The target is a Rieske domain-containing protein from an unclassified euryarchaeote, and the chain shown may be one domain of it. Rieske domains typically hold an iron-sulphur cluster between two cysteines and two histidines.

Target sequence: MAFTKAIPTADVPEGGVASATVNDRLIAILNRGGTFYALDGVCPHEGGPLGEGTIEGDELVCPWHEGRFRLESGEASPDTDWVRDIPSFPVKVEGGCVWVDL

The site is built mostly from loops. Val42, Cys43, Pro44 and Gly47 form a compact, largely uncharged patch, with Arg84 close by. Trp64 and His65 offer aromatic surface, and Glu46 puts a negative charge beside them. At another edge lie Asp24, Arg25 and Leu26, with Asp40 nearby.

The binder is a nanobody, and residues are numbered sequentially along each chain. Its CDR3 covers the Val42 patch and reaches Arg25, while CDR1 and CDR2 face Glu46 and Trp64.

Starting binder, the first template: QVQLVESGGGLVQAGGSLRLSCAASGFTLSDYPNHWYRQAPGKEREWVAAITSGEGETHYADSVKGRFTISRDNAKNTVYLQMNSLKPEDTAVYYCNVVVFTDSGDVYFYWGQGTQVTVSA

Predicted complex (target, then binder):
Amino acid sequence: MAFTKAIPTADVPEGGVASATVNDRLIAILNRGGTFYALDGVCPHEGGPLGEGTIEGDELVCPWHEGRFRLESGEASPDTDWVRDIPSFPVKVEGGCVWVDL
Amino acid sequence: QVQLVESGGGLVQAGGSLRLSCAASGFTLSDYPNHWYRQAPGKEREWVAAITSGEGETHYADSVKGRFTISRDNAKNTVYLQMNSLKPEDTAVYYCNVVVFTDSGDVYFYWGQGTQVTVSA
Repeated sequence: MAFTKAIPTADVPEGGVASATVNDRLIAILNRGGTFYALDGVCPHEGGPLGEGTIEGDELVCPWHEGRFRLESGEASPDTDWVRDIPSFPVKVEGGCVWVDL
Repeated sequence: QVQLVESGGGLVQAGGSLRLSCAASGFTLSDYPNHWYRQAPGKEREWVAAITSGEGETHYADSVKGRFTISRDNAKNTVYLQMNSLKPEDTAVYYCNVVVFTDSGDVYFYWGQGTQVTVSA
């Protein structure tokens, strides 16, 4: 496993969420407080595109049915029991880009 | 073996229309979420539209709402993207995507080869 370039940091402004394709997998890239996070890019409920979601507190919120996932771990909120946990991935910032280790 | 084949791309003037098709083989499209993504040169793939499994709820990116319509013909195992009122910023390779969730929690992404849409001013 190795870090792969995902997306320029400029494309994920503070408080923002964006989608990146890394080795044909969709990854949601999040910026909260200047710290970047990477989660699986689709909601396990109905396939909602998590890169189109929003950050609320320490959670990523799916835009379709509002499933909630912890930013750091991908752990599903107990309040949204229609979704299961999703994977999280290590990130680093280098050369003005976010890199993800799948 | 799953295969997705897009067609219907081409060159069109702004204000024009195109209809993209994505024909699937090796599985039933209505069992899974189906998406259209697009990718302009030098940019990441951008989500455009989706139709969910079963009844087929539809969802659209803000940039295409009111102009694009996703639909699915289950008898032909094909998903469509009707694109109206096209703008130069819609220029991209359009990809069909199917997301398969397994009981073990694995997620598989299937992509077509893409079809080019070019919208001239």

Structures and outcomes alike are computed: the effects described are what a structure prediction model expects, and real binding may differ.

The first mutant combines threonine 52 to phenylalanine, in CDR2, with valine 99 to glutamine, in CDR3. In the template, Thr52 packs against the target's Glu46 and Trp64, and Val99 against Val42. The pair is predicted to be tolerated, with binding about unchanged, so the template stays. Phe52 keeps both contacts and adds His65, while Gln99 still touches Val42. The extra aromatic contact may be offset by placing a polar side chain against a valine.

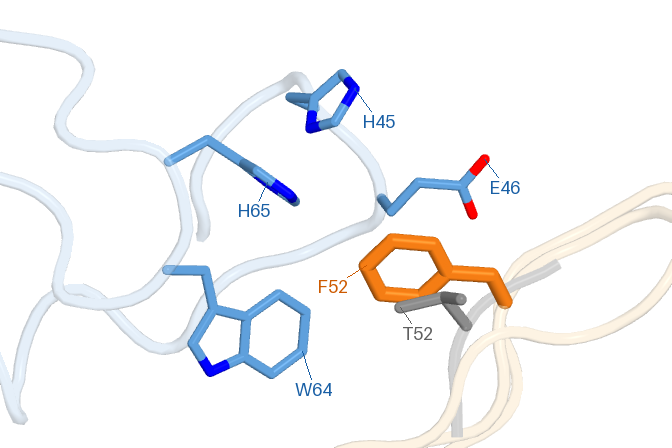
Threonine 52 to phenylalanine, with the old side chain in gray, the new one in orange and target residues His45, Glu46, Trp64 and His65 in blue. Dashes in these pictures mark polar contacts in a single prediction; the text follows the consensus of the predictions, so the two can differ.

The next mutant pairs threonine 52 to asparagine with phenylalanine 101 to histidine. Phe101, in CDR3, lies across the target's Val42, Cys43, Pro44 and Gly47. Predicted binding is reduced, and the template is kept. Asn52 makes only marginal contact with Glu46 and Trp64, and His101 does little more than graze Pro44 and Arg84. Histidine is smaller and more polar than phenylalanine, which probably suits this patch poorly, though the pair does not show which mutation costs more.

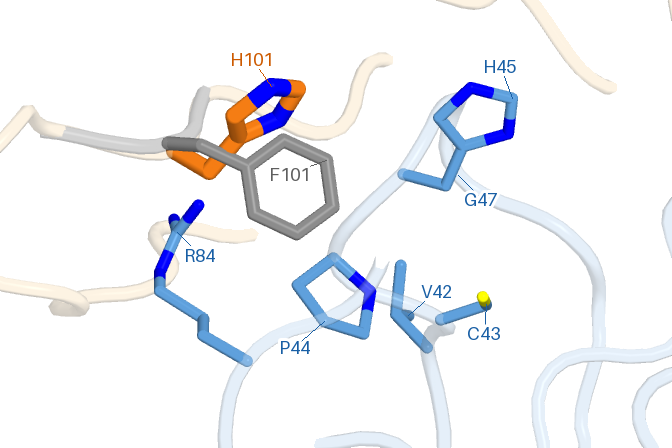
Phenylalanine 101 to histidine, beside target residues Val42, Cys43, Pro44, His45, Gly47 and Arg84.

Valine 99 to proline is made alone. Val99 rests on the target's Val42. The mutation is predicted to be advantageous, and this mutant becomes the template. Pro99 keeps the contact with Val42, and the binder's Val107 now packs there too. Proline is nonpolar and rigid, so it may steady the loop while keeping the surface greasy.

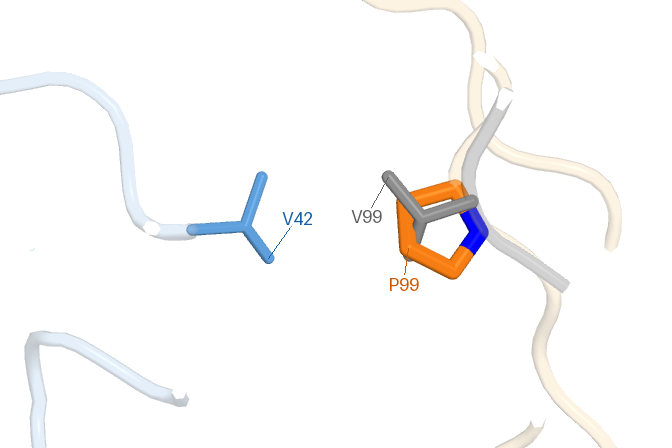
Valine 99 to proline, beside target residue Val42.

Now glutamate 57 to serine, in CDR2, is joined with phenylalanine 101 to tyrosine. Glu57 hydrogen-bonds to the target's His65 but also sits near Glu46, a like charge; Phe101 covers Val42, Cys43, Pro44 and Gly47. The pair is predicted to be severely damaging, and the template stands. Ser57 has no lasting contact with the target, and Tyr101 keeps only Val42 and Pro44. Losing the hydrogen bond to His65 may matter more than easing the repulsion from Glu46.

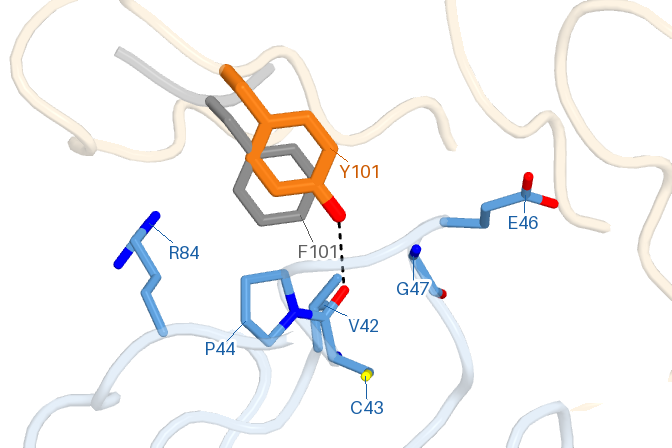
Phenylalanine 101 to tyrosine, beside target residues Val42, Cys43, Pro44, Glu46, Gly47 and Arg84.

In another double mutant, glutamate 57 to isoleucine accompanies phenylalanine 101 to glutamate. The same two anchors are replaced: the hydrogen bond to His65 and the aromatic cover over the Val42 patch. Predicted binding is greatly reduced, so the template does not change. Ile57 finds no steady partner. Glu101 forms a salt bridge with Arg84, and the binder's Ser53 gains hydrogen bonds to Glu46, yet these do not compensate. A charged side chain is probably a poor replacement for an aromatic ring over this patch.

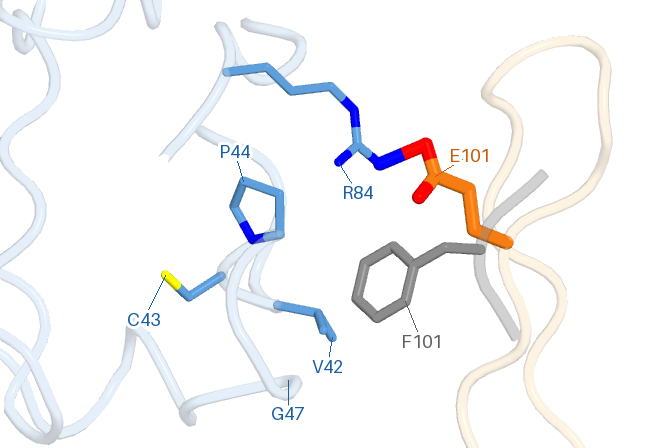
Phenylalanine 101 to glutamate, beside target residues Val42, Cys43, Pro44, Gly47 and Arg84.

Phenylalanine 101 to tryptophan is tested by itself, against the same four-residue patch. It is predicted to be harmless, ranking level with the template, which is retained. Trp101 packs on Val42 and Pro44, while Pro99 loses its contact with Val42. The larger aromatic surface may make up for the contacts that go missing.

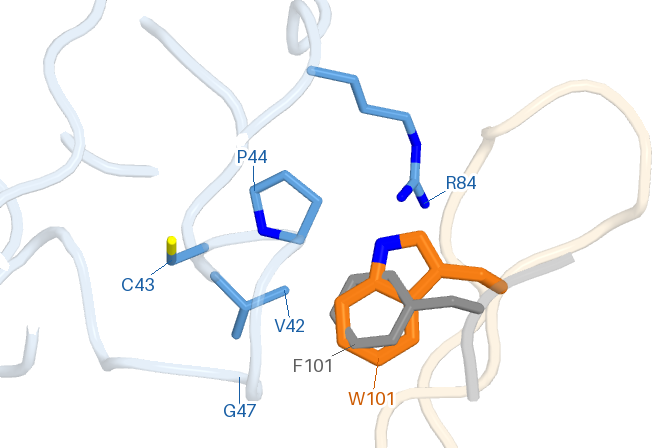
Phenylalanine 101 to tryptophan, beside target residues Val42, Cys43, Pro44, Gly47 and Arg84.

This mutant carries proline 33 to glutamine, in CDR1, and phenylalanine 109 to leucine, late in CDR3. Pro33 packs on Glu46 and Gly47; Phe109 packs on Arg25, Leu26 and Val42. Together they are predicted to be very harmful, and the template remains. Gln33 keeps Glu46 but drops Gly47, and Leu109 keeps Arg25 and Leu26 but drops Val42. These losses look too small to explain so large an effect.

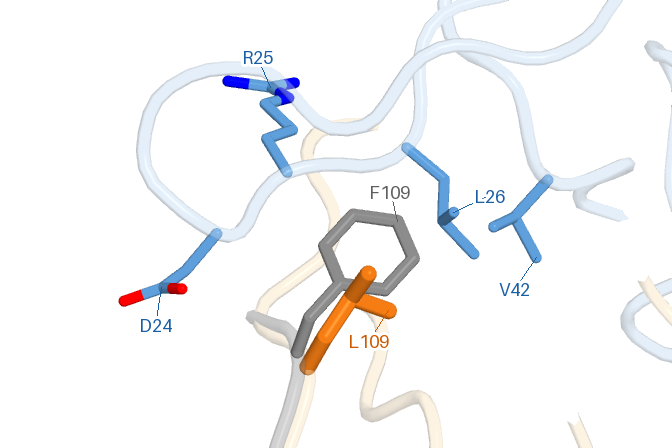
Phenylalanine 109 to leucine, beside target residues Asp24, Arg25, Leu26 and Val42.

Threonine 52 to glycine comes with phenylalanine 101 to tyrosine. In this template Thr52 packs on Trp64, and Phe101 fills its usual place over the Val42 patch. The prediction is a large loss of binding; the template holds. Gly52 scarcely reaches Glu46. Tyr101 packs on Val42 and its side chain hydrogen-bonds to the backbone of Cys43, but Val107 lets go of Val42 and Trp111 of Asp24. With no side chain, glycine leaves Trp64 less covered, which may be part of the cost.

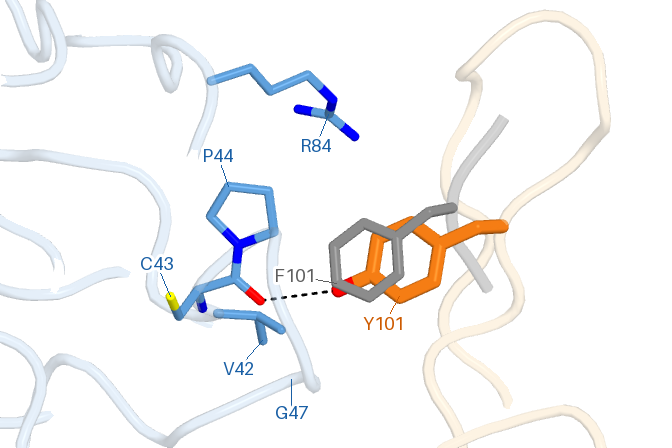
Phenylalanine 101 to tyrosine, beside target residues Val42, Cys43, Pro44, Gly47 and Arg84.

Histidine 59 to leucine, in CDR2, is combined with phenylalanine 109 to tryptophan. His59 packs on Trp64, and Phe109 on Arg25, Leu26 and Val42. The pair is predicted to be strongly damaging, leaving the template in place. Leu59 still packs on Trp64, and Trp109 touches the same three residues as before. Ser53 even gains hydrogen bonds to Glu46, while Trp111 loses Asp24. The contacts do not account for the result.

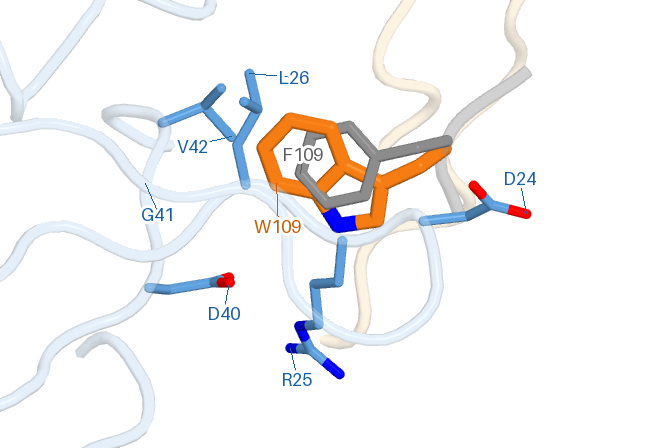
Phenylalanine 109 to tryptophan, beside target residues Asp24, Arg25, Leu26, Asp40, Gly41 and Val42.

Two CDR3 mutations follow: phenylalanine 101 to leucine and aspartate 106 to glutamate. Phe101 covers the Val42 patch, and Asp106 forms a salt bridge with the target's Arg25. Predicted binding is reduced, and the template is unchanged. Leu101 packs only on Pro44, and Glu106 has no steady contact despite carrying the same charge as aspartate. The lost aromatic ring and the lost salt bridge are both plausible causes, and the pair cannot separate them.

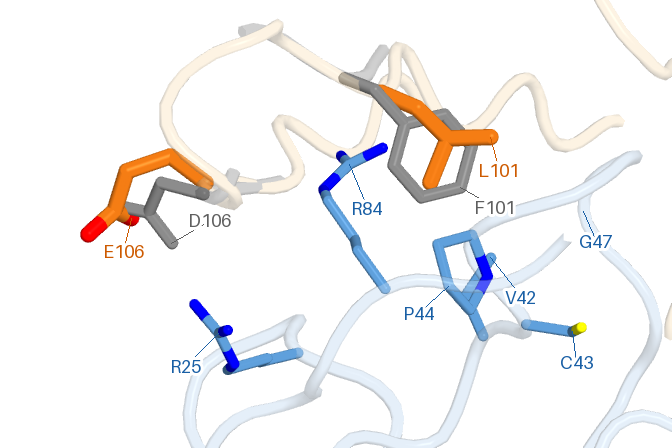
Phenylalanine 101 to leucine and aspartate 106 to glutamate, beside target residues Arg25, Val42, Cys43, Pro44, Gly47 and Arg84.

Phenylalanine 101 to tyrosine is now made alone, again in place of a ring that touches Val42, Cys43, Pro44 and Gly47. It is predicted to be harmful, and the template stays. Tyr101 keeps the first three contacts and hydrogen-bonds to the backbone of Cys43, but loses Gly47, and Val107 loses Val42. The added hydroxyl probably costs more in this mostly greasy setting than its hydrogen bond returns.

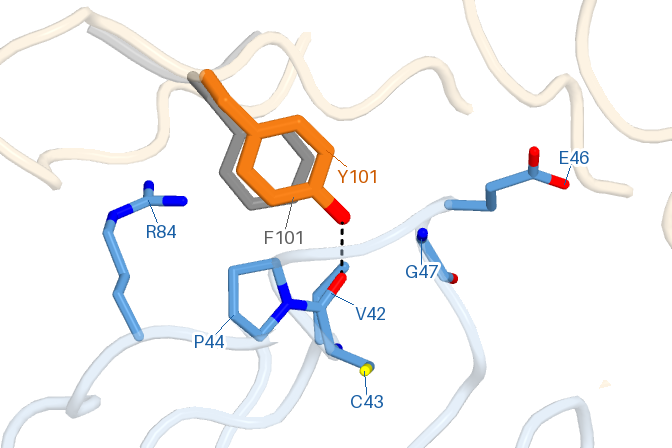
Phenylalanine 101 to tyrosine, beside target residues Val42, Cys43, Pro44, Glu46, Gly47 and Arg84.

Tyrosine 32 to lysine, in CDR1, is paired with phenylalanine 101 to tryptophan. Tyr32 has no lasting contact with the target, whereas Phe101 covers the Val42 patch. The pair is predicted to be advantageous and becomes the template. Trp101 packs on Val42 and Pro44, and Lys32 still touches nothing steadily. Tryptophan alone was neutral, which points to the lysine or to the combination, but the contacts do not show how either would help.

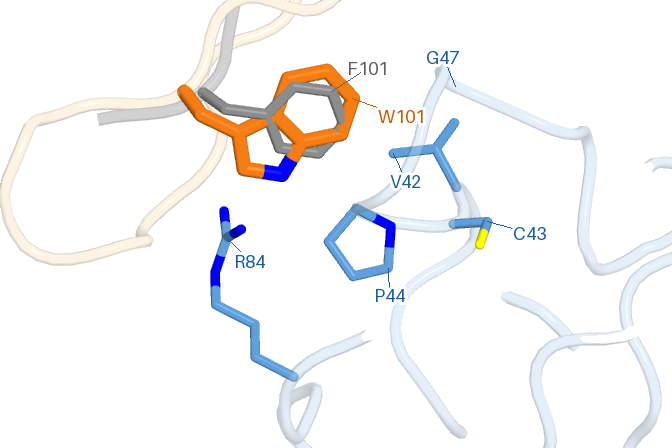
Phenylalanine 101 to tryptophan, beside target residues Val42, Cys43, Pro44, Gly47 and Arg84.

On this template, threonine 52 to tyrosine is joined with phenylalanine 109 to tyrosine. Thr52 packs on Glu46 and Trp64, and Phe109 on Arg25, Leu26 and Val42. Predicted binding falls sharply; the template is kept. Tyr52 gains packing and a hydrogen bond with His65, and Tyr109 keeps all its neighbors. Elsewhere, Pro33 loses Gly47 and Trp47 loses Glu52. The contact changes are mixed and do not explain so large a drop.

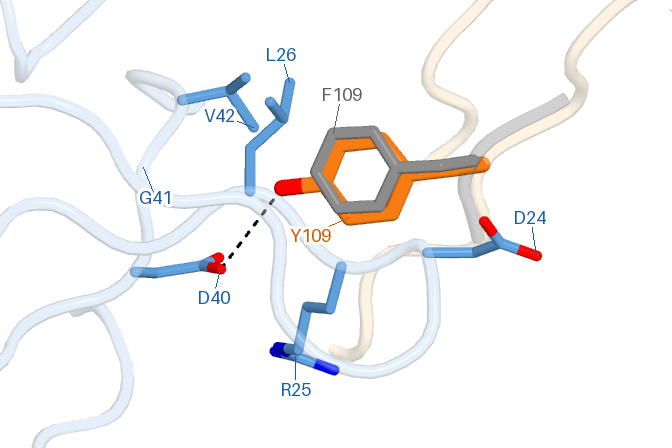
Phenylalanine 109 to tyrosine, beside target residues Asp24, Arg25, Leu26, Asp40, Gly41 and Val42.

Here glutamate 57 to glycine accompanies phenylalanine 109 to glycine. Glu57 offers its hydrogen bond to His65, and Phe109 its packing on Arg25, Leu26 and Val42. The mutant is predicted to be far weaker, so the template persists. Gly57 has no steady contact, Gly109 just brushes Asp24, and Pro33 loses Gly47. The lost hydrogen bond is a likely contributor, though the two mutations cannot be told apart.

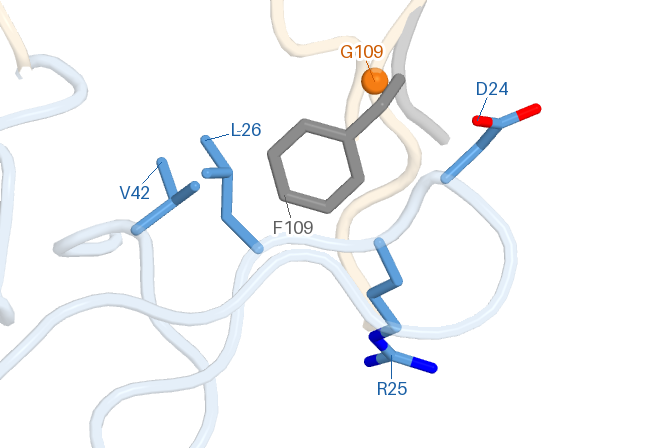
Phenylalanine 109 to glycine, beside target residues Asp24, Arg25, Leu26 and Val42.

Valine 107 to proline is a single CDR3 mutation. In this template Val107 has only slight contact with Arg25, Asp40 and Val42. The change is predicted to be highly damaging, and the template survives. Pro107 packs more fully on Asp40 and Val42, but neighboring Asp106 loses its salt bridge with Arg25. Proline's rigidity may disturb the loop here.

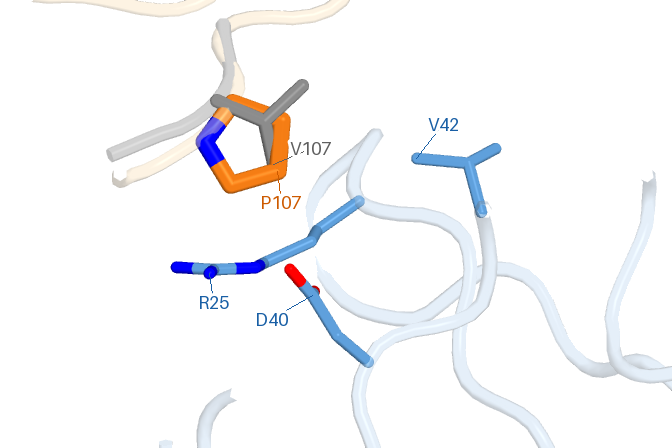
Valine 107 to proline, beside target residues Arg25, Asp40 and Val42.

Valine 107 to histidine replaces the same lightly placed side chain. It too is predicted to be very harmful, and the template is not replaced. His107 hydrogen-bonds to Asp40 and packs on Asp40 and Val42, while Phe109 loses Arg25 and Glu44 trades its packing on Ile7 for a hydrogen bond to the backbone of Thr21. A larger, more polar side chain may be a poor fit, even with new contacts of its own.

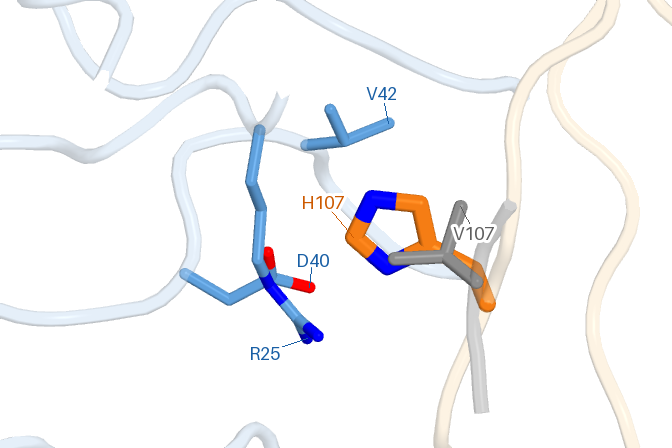
Valine 107 to histidine, beside target residues Arg25, Asp40 and Val42.

Proline 33 to valine is combined with phenylalanine 109 to serine. Pro33 packs on Glu46 and Gly47, and Phe109 on Arg25, Leu26 and Val42. Predicted binding is improved, and the mutant becomes the template. Val33 now packs on Trp64, whereas Ser109 hardly meets Asp24 and Leu26. Greasy valine against tryptophan is a sensible match, but the pair leaves the role of serine open.

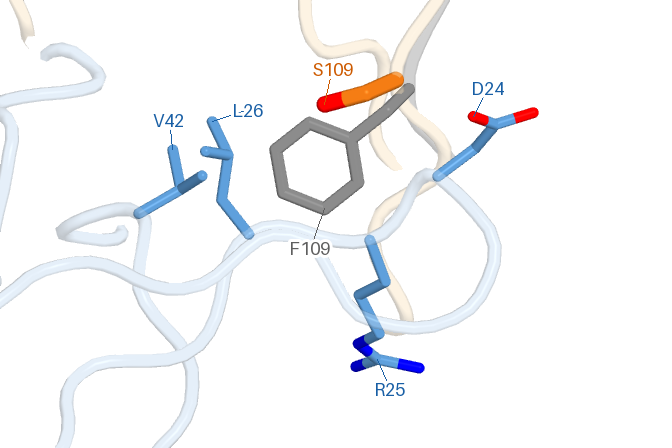
Phenylalanine 109 to serine, beside target residues Asp24, Arg25, Leu26 and Val42.

That last template is the best design overall, and it is predicted to bind far better than the starting nanobody. It carries Lys32, Val33, Pro99, Trp101 and Ser109.

Best design: QVQLVESGGGLVQAGGSLRLSCAASGFTLSDKVNHWYRQAPGKEREWVAAITSGEGETHYADSVKGRFTISRDNAKNTVYLQMNSLKPEDTAVYYCNVPVWTDSGDVYSYWGQGTQVTVSA

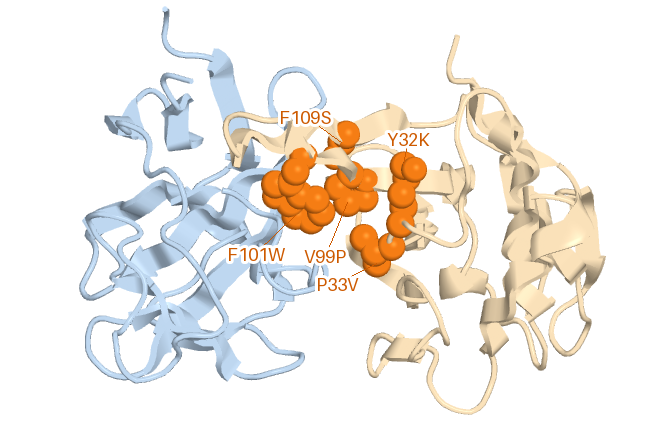
The whole final complex, with the target in pale blue, the binder in pale orange and the side chains that differ from the start as orange spheres.

For this target, the predictions favor a large, nonpolar aromatic side chain at 101, over Val42, Pro44 and Gly47. Phenylalanine and tryptophan both serve. Tyrosine is unfavorable even alone, and histidine, glutamate and leucine appear only in losing pairs. Proline is favored at 99, against Val42, and valine at 107, where proline and histidine each do great harm alone.

Charge matters at two places. Asp106 pairs with Arg25, and the longer glutamate loses that bridge in a weaker double mutant. Glu57 bonds to His65, and every mutant lacking it is predicted to be far worse, though always with a second mutation present.

Around Trp64, the best design uses Val33, His35, Trp47, Ala50, Thr52 and His59. A compact nonpolar residue at 33 looks suitable, and threonine at 52 is worth keeping: phenylalanine there is neutral in a pair, while asparagine, glycine and tyrosine all sit in losing ones. Position 109 is the least clear. Serine belongs to an improved pair, while leucine, tryptophan, tyrosine and glycine belong to much weaker ones, and contacts alone do not say why. The broader caution is that a new hydrogen bond or salt bridge is not predicted to pay for a disturbed CDR3.